# Side-chain swaps in a nanobody against a DinB family protein

The starting design was a 122-residue nanobody (VHH) that sat against a DinB family protein from Acidobacteriaceae, using all three CDRs on a site made of loops and neighboring helices and strands.

Target sequence: MTLAERLLPELEQQLANTRKVLHEVPDGRNDFAPHEKSMPLTRLAGHTAELVGFATLHLTVPSINMGTPEDPRKILRMGLKADLLTEFEGMAARLVETLKATSDAAFDEEYTLLRQGNVVIRTTRYGAYRTLFLDHMIHHRAQLGVYLRLMGEKVPATFGPSADEK

Starting nanobody: EVQLVESGGGLVQPGGSLRLSCAASGFSFSNNELSWVRQAPGKGLEWIGEIITFGTTTYNPSLKSLVTISRDNSKNTLYLQMNSLRAEDTATYYCTATFYLDYDGEREETYWGQGTTVTVSS

A model of the two together, with the target as the first chain:
């Protein structure tokens, strides 16, 4: 089995879990934050979703130079949940197709993340996919679950039951 | 080079309408958040509203009924439509673009235009 074939079931499971959590985010609470130093909901929900779009970039470009005009990232905030979910589904479909087309050799290619010309991370495309995307999406999705609880919304089951979903 | 150039300011009578433009260049216009901010003489900055990458707009609640933000991605131009103008709407109006310096979006840099002045007076 290729690496892409081994990764695809995990990707589909985690996209489905992220979809469940995003589906529970309420409209009208975009400025909610648990603390002044925390992301507001509009940004946390947007950031959780945009990582899917970034993953396609990690598999298709050799580098991203953050904070420059050439930065190819599409940075998201949530306006309405329905619009965010529509964008998420488009990015998810594109990522699945991109993953299926990624060879084992392509995963071993060097990937560089820069900030205004300065190297922040030098890794493989696999390293970027795993760490910058998948681990990161799950991390922020967990934060989003805490926001849902604090706002009195349903928290879906992702890695086993929740108080709201058995 | 990032450039934001506002235009369309000038003298307008109370009750009038005005449309401001912001011509943008040097970055991916459709991929960035854009906003309008104003500063009345001797006052602090007042956020008017923003338009995000989906085209959804969010407004300062005190101004929501008076302003409309839109953009034309084919012209790289952001617009501010203002109606029923009053003397207190006299200000310099700026457009802004936000760039993210990190992966988690905790560090940002905001680019500002030079501003365009609107004077509401008889």

All structures and outcomes here were predicted by computation, and none was measured in an experiment. Residues are numbered sequentially along each chain, not by an antibody scheme.

Much of the nanobody lay along the target loop running from Gly67 to Gly79. Binder Val2 and Phe27 rested on that loop's Pro69 and binder Asn31 on its Lys74, while binder Glu33 and Ile52 met its Arg77. In CDR2, Phe54 covered target Leu76, Asp83, Leu84 and Glu87. CDR3 made backbone hydrogen bonds to target Gly67, Arg73 and Arg115, and set its Tyr103 among target Leu51, Phe54, His58, Met66, Leu113, Leu132 and His136.

1. T53D, in CDR2, made a poorer predicted binder than the start and was dropped. Binder Thr53 had only grazed target Lys74, Ile75 and Leu76, and the aspartate design could not be placed reliably. A carboxylate is costly to strip of water, which may have counted against it beside this partly hydrophobic stretch.

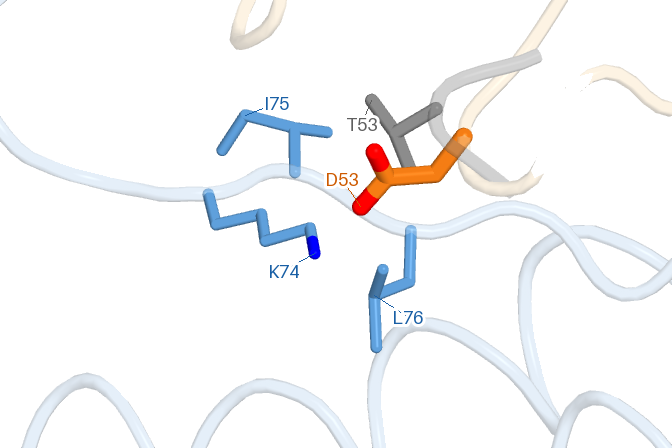
T53D with target Lys74, Ile75 and Leu76, showing the old side chain in gray, the new one in orange and target residues in blue. Throughout, dashed lines are the polar contacts of just the one model drawn; the discussion ignores those that don't recur across predictions.

2. With E108K, in CDR3, predicted binding was stronger, and this became the best design so far. Neither side chain held a steady contact with the target, so the effect was probably indirect. Binder Glu50 gained a salt bridge to target Arg77, and binder Tyr103 exchanged its contacts with target Leu132 for backbone hydrogen bonds to target Arg43 and His47. Reversing a charge in this acidic CDR may have changed how it settled.

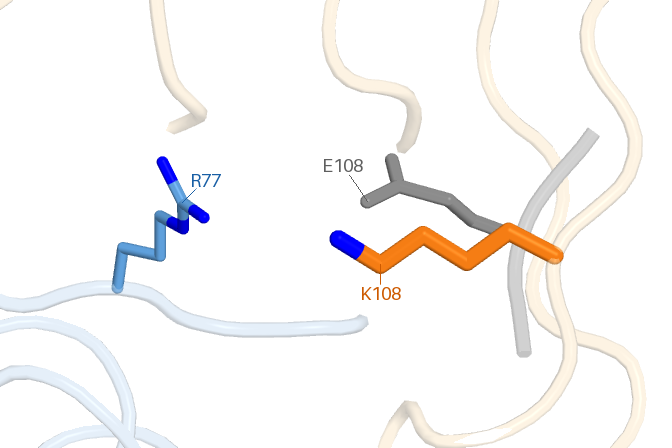
E108K, shown with target Arg77.

3. N31W/F99Q, in CDR1 and CDR3, left predicted binding about the same and was not kept. Binder Trp31 retained the asparagine's contact with target Lys74 and also reached Leu76. Binder Gln99 stayed against target Gly67 and hydrogen-bonded to the backbone of Thr68, a residue the phenylalanine had leaned on. These gains may have been offset, since binder Phe27 left target Pro69 and binder Tyr100 lost its backbone bond to target Gly67.

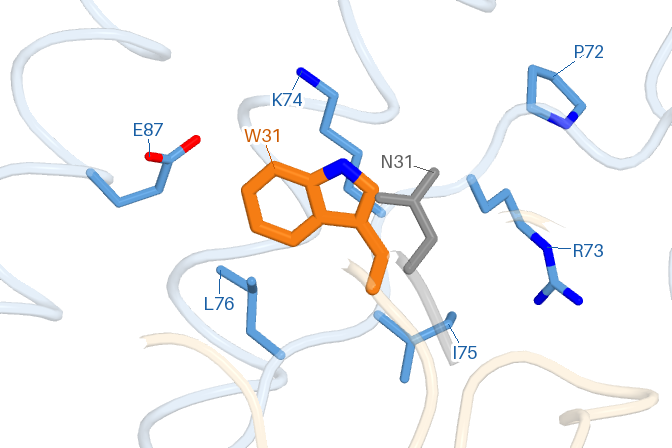
N31W with target residues Pro72 to Leu76 and Glu87.

4. F54W, in CDR2, was disfavored by the calculation. The tryptophan still touched target Leu76 and Glu87 but lost the phenylalanine's contacts with target Asp83 and Leu84. The larger ring probably fitted less well where the target's loop meets its helix, and phenylalanine was retained.

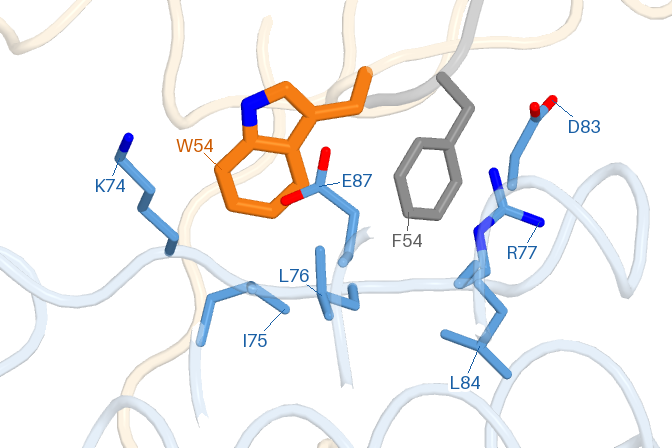
F54W with target Leu76, Asp83, Leu84, Glu87 and nearby residues.

5. E33W, in CDR1, made predicted binding far weaker and was discarded. Binder Glu33 had lain against target Arg77 and formed a salt bridge with it, whereas the tryptophan design had no dependable binding orientation. The swap removed a complementary charge and added considerable bulk, and either could have done the damage.

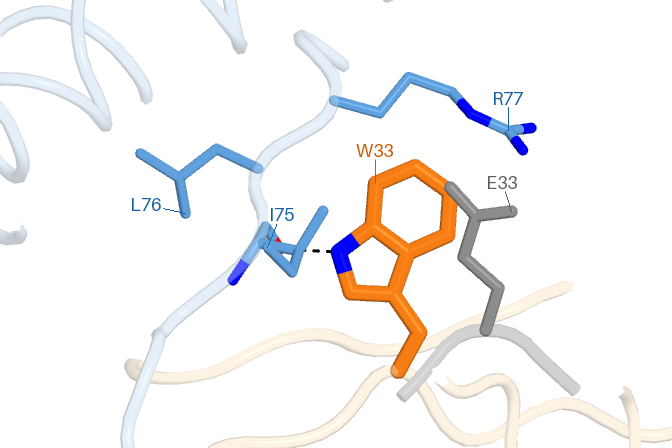
E33W with target Ile75, Leu76 and Arg77.

6. The design carrying E50N, in CDR2, was a poorer predicted binder, so the glutamate stayed. Its salt bridge to target Arg77 was gone, and the neutral asparagine found no lasting partner. Binder Glu33 also stopped packing against that arginine, and binder Asp104 lost a hydrogen bond to target His140. Negative charge near Arg77 appeared to be useful.

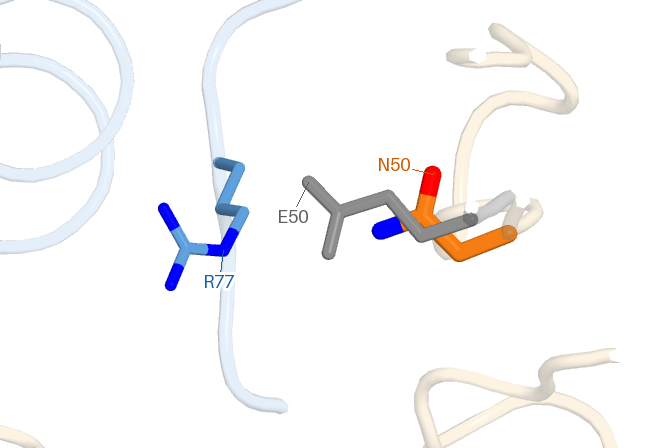
E50N, shown with target Arg77.

7. E50D made no appreciable difference to predicted binding and was not adopted. Although shorter by a methylene, the aspartate preserved the salt bridge to target Arg77. Aspartate and asparagine are nearly the same size, so the comparison suggested that charge mattered more than reach at binder position 50.

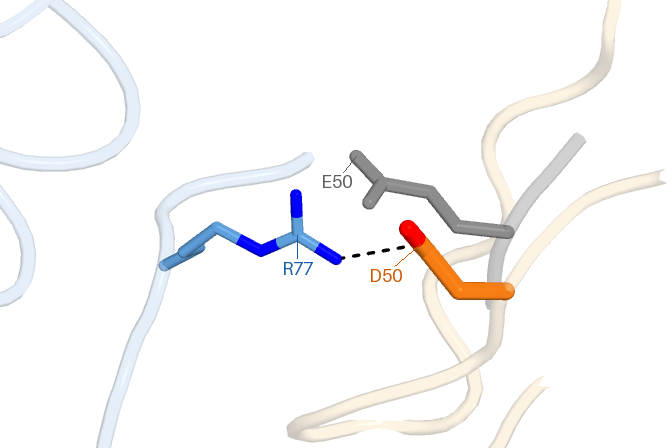
E50D, shown with target Arg77.

8. E50D/I52W, both in CDR2, came out level with the best design so far and was set aside. Binder Ile52 had touched only target Arg77, while tryptophan spread over Ile75 and Leu76 as well. Binder Asp50 paired with the arginine, but binder Glu33 lost both its salt bridge and its packing there. The broader hydrophobic contact may simply have made up for what was displaced.

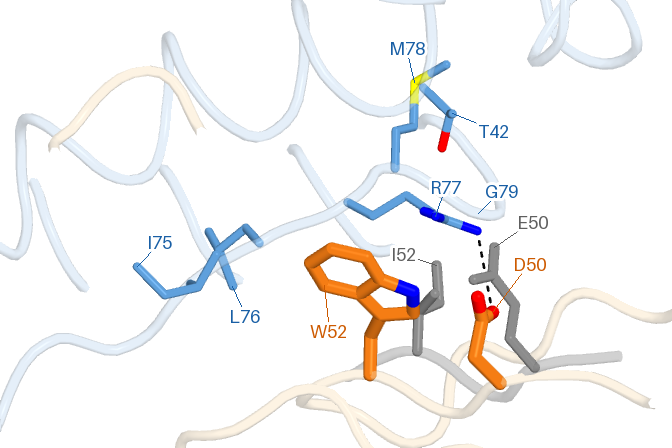
E50D/I52W with target Thr42 and residues Ile75 to Gly79.

9. T53I/L101E, in CDR2 and CDR3, was heavily disfavored and was dropped. In the best design so far, binder Thr53 lay against target Leu76, and binder Leu101 against target Gly67, Arg115 and Gln116, with a backbone hydrogen bond to Arg115. No trustworthy complex emerged after the swaps. Glutamate might have seemed a natural partner for that arginine, but the effects of the two swaps could not be separated.

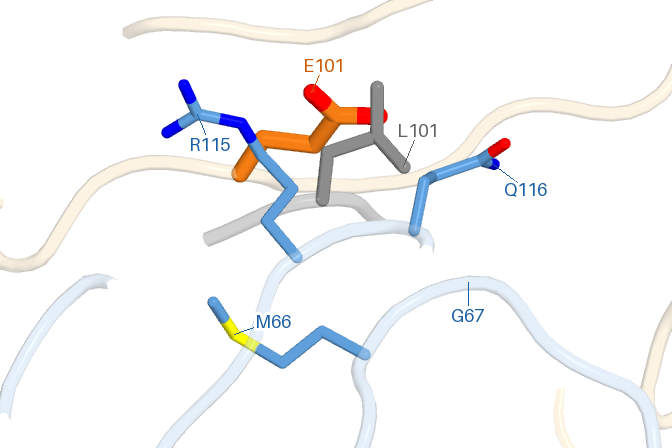
L101E with target Met66, Gly67, Arg115 and Gln116.

10. After L101I, predicted binding was essentially unchanged, and leucine was retained. The isoleucine still touched target Gly67 and Gln116 and kept the backbone bond to target Arg115, though it no longer packed against that residue. Binder Tyr103 shifted its contacts from target Arg43 and His47 back to Leu132. A similar aliphatic side chain seemed to serve equally well at binder position 101.

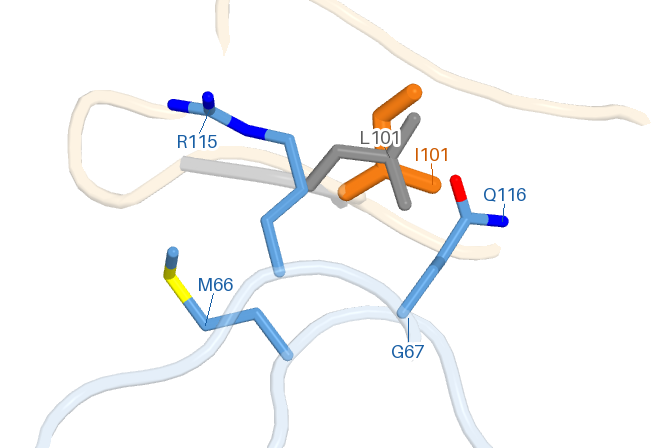
L101I with target Met66, Gly67, Arg115 and Gln116.

11. F99S/R107G, both in CDR3, gave weaker predicted binding and was not carried forward. Binder Phe99 had covered target Gly67 and Thr68, whereas serine only brushed Gly67. Removing binder Arg107 relieved a close approach of like charges with target Arg115, but also removed the packing between them. Binder Phe27 and Thr56 lost their contacts too. Reduced packing or a more flexible CDR3 could explain the result, with neither swap singled out.

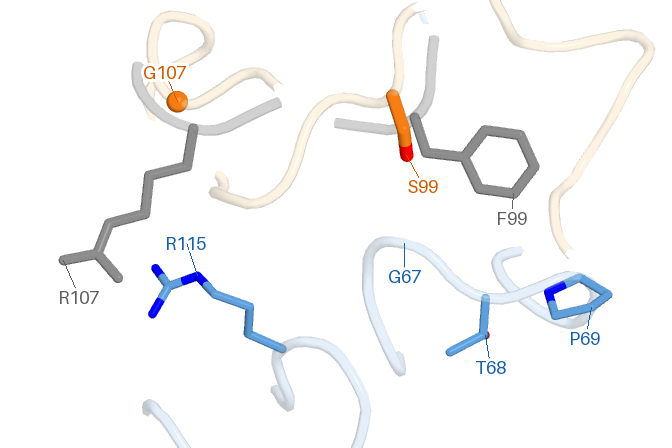
F99S/R107G with target Gly67, Thr68, Pro69 and Arg115.

12. The calculation was indifferent to I52Y, which was not kept. Tyrosine lay against target Arg77, as isoleucine had. The arginine gained a hydrogen bond with binder Tyr100 and lost its salt bridge to binder Glu50, suggesting that it could change partners at little cost while the acidic side chains remained nearby.

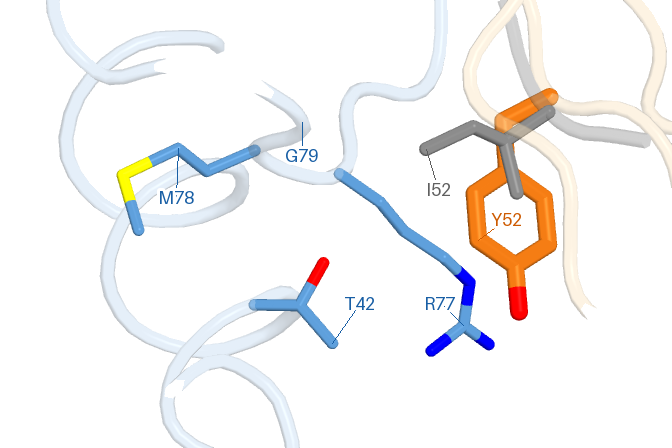
I52Y with target Thr42, Arg77, Met78 and Gly79.

13. Y103N, in CDR3, produced a far poorer predicted binder and was rejected. The tyrosine had nestled among target Leu51, Phe54, His58, Met66, Leu113 and His136, hydrogen-bonding to His58. With asparagine, the nanobody could not be positioned with confidence. A short polar amide presumably could neither fill this largely hydrophobic pocket nor reach the histidine.

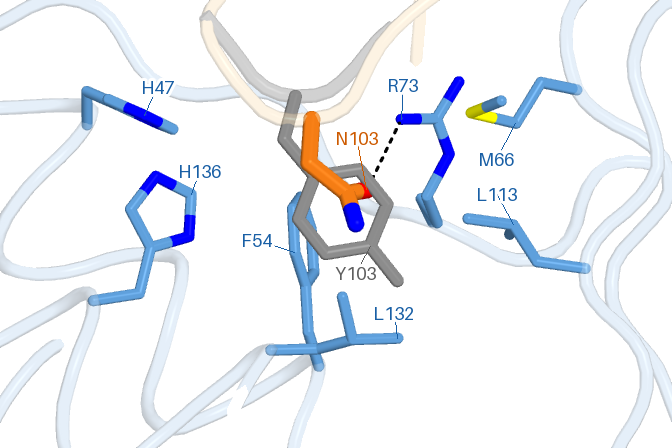
Y103N with target His47, Phe54, Met66, Arg73, Leu113, Leu132 and His136.

14. F27P, in CDR1, was neither favored nor disfavored, and phenylalanine stayed. The new proline rested on target Pro69, as the aromatic ring had. A compact nonpolar side chain was apparently enough for this contact.

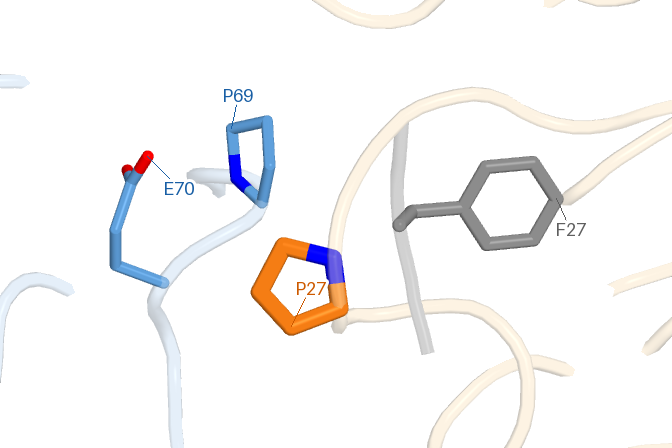
F27P with target Pro69 and Glu70.

15. With I52T/E106R, in CDR2 and CDR3, predicted binding was far stronger, and both swaps joined E108K in the best design so far. Binder Thr52 made only glancing contact with target Arg77, where isoleucine had packed. Binder Arg106 hydrogen-bonded to the backbone of target Lys37, whereas the glutamate had had no steady partner. Binder Asn31 also gained contacts with target Pro72 and Arg73, and target Arg77 again exchanged binder Glu50 for Tyr100. Arginine is a long hydrogen-bond donor, well suited to reaching a loop backbone, and the smaller threonine may have let neighboring residues settle. Neither swap was tried alone, so the credit belonged to the pair.

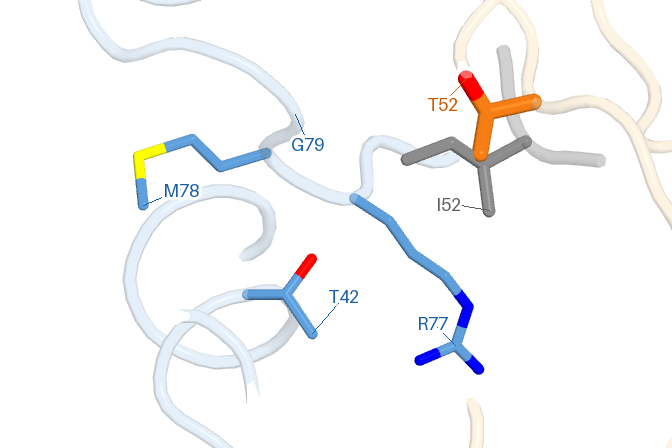
I52T with target Thr42, Arg77, Met78 and Gly79.

16. Y111V, at the end of CDR3, left predicted binding much as it was and was not adopted. The tyrosine had only skimmed target Gly67, and valine made no persistent contact. Binder Phe99 lost its contact with target Pro69, at no evident cost. Binder position 111 appeared to be peripheral.

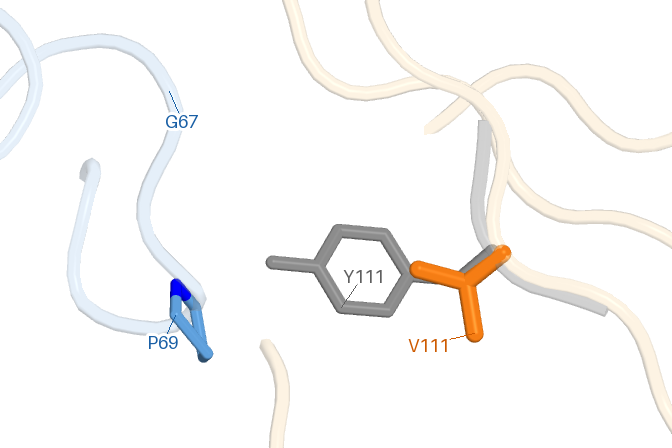
Y111V with target Gly67 and Pro69.

17. E33W, now in the design carrying Thr52 and Arg106, made predicted binding far weaker, and glutamate was kept. This time the complex could be modelled, and the tryptophan lay against target Arg77 without the salt bridge. Binder Phe54 lost contact with that arginine, binder Leu101 stopped packing against target Arg115, and binder Tyr103 lost its backbone bond to target Arg43. Aromatic packing seemed a poor substitute for the smaller, charged side chain.

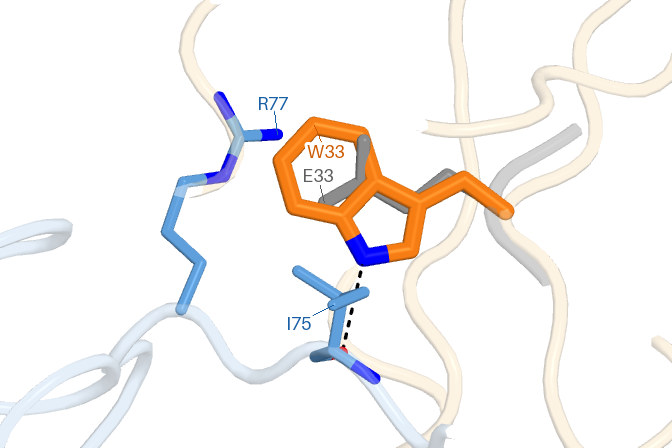
E33W with target Ile75 and Arg77.

18. F54L, in CDR2, gave a better predicted binder and was carried forward. Leucine kept the contacts with target Leu76, Leu84 and Glu87 and gave up those with Arg77 and Asp83, while binder Asp104 lost contact with target Met39. The contacts alone did not explain the gain. A smaller aliphatic side chain may have fitted the target's leucines more comfortably, consistent with the poorer result for tryptophan, which had lost Leu84.

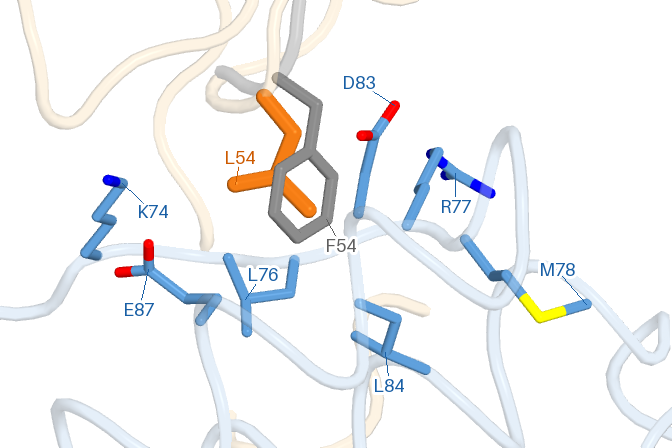
F54L with target Leu76, Arg77, Asp83, Leu84, Glu87 and nearby residues.

The best design overall carried I52T/F54L/E106R/E108K. It was a far better predicted binder than the start, and its interface was modelled with confidence.

Final nanobody: EVQLVESGGGLVQPGGSLRLSCAASGFSFSNNELSWVRQAPGKGLEWIGEITTLGTTTYNPSLKSLVTISRDNSKNTLYLQMNSLRAEDTATYYCTATFYLDYDGRRKETYWGQGTTVTVSS

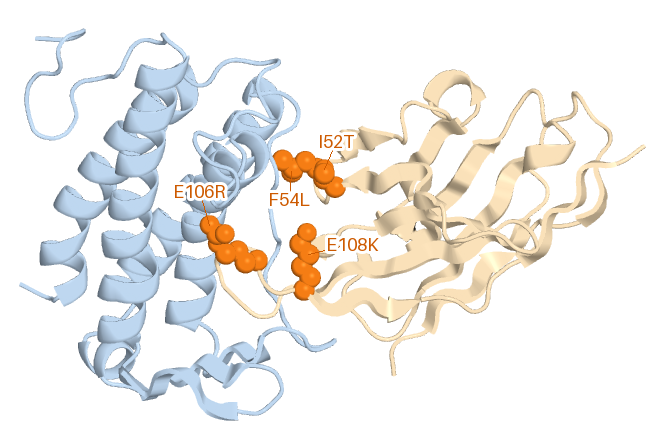
The whole final complex, with the target in pale blue, the binder in pale orange and the side chains that differ from the start as orange spheres.

For this target, the predictions favored a binder anchored by Tyr103 in the largely hydrophobic pocket beside target His58 and by Glu33 against target Arg77. Around that arginine, they preferred an acidic side chain at binder position 50, either glutamate or aspartate, and gave no net reward for a large aromatic at 52. At binder position 54, facing target Leu76 and Leu84, they favored a modest hydrophobic side chain, with leucine ahead of phenylalanine and phenylalanine ahead of tryptophan. Either leucine or isoleucine suited binder position 101. Lys108 was favored, apparently indirectly, as were Thr52 and Arg106 together, while binder positions 27 and 111 tolerated the smaller residues tried.

The predictions argued against tryptophan at binder position 33 or 54, a neutral amide at 50, aspartate at 53 and a short polar side chain at 103, as well as the pairs T53I/L101E and F99S/R107G. Overall, they favored a filled pocket and negative charge near target Arg77 over added bulk.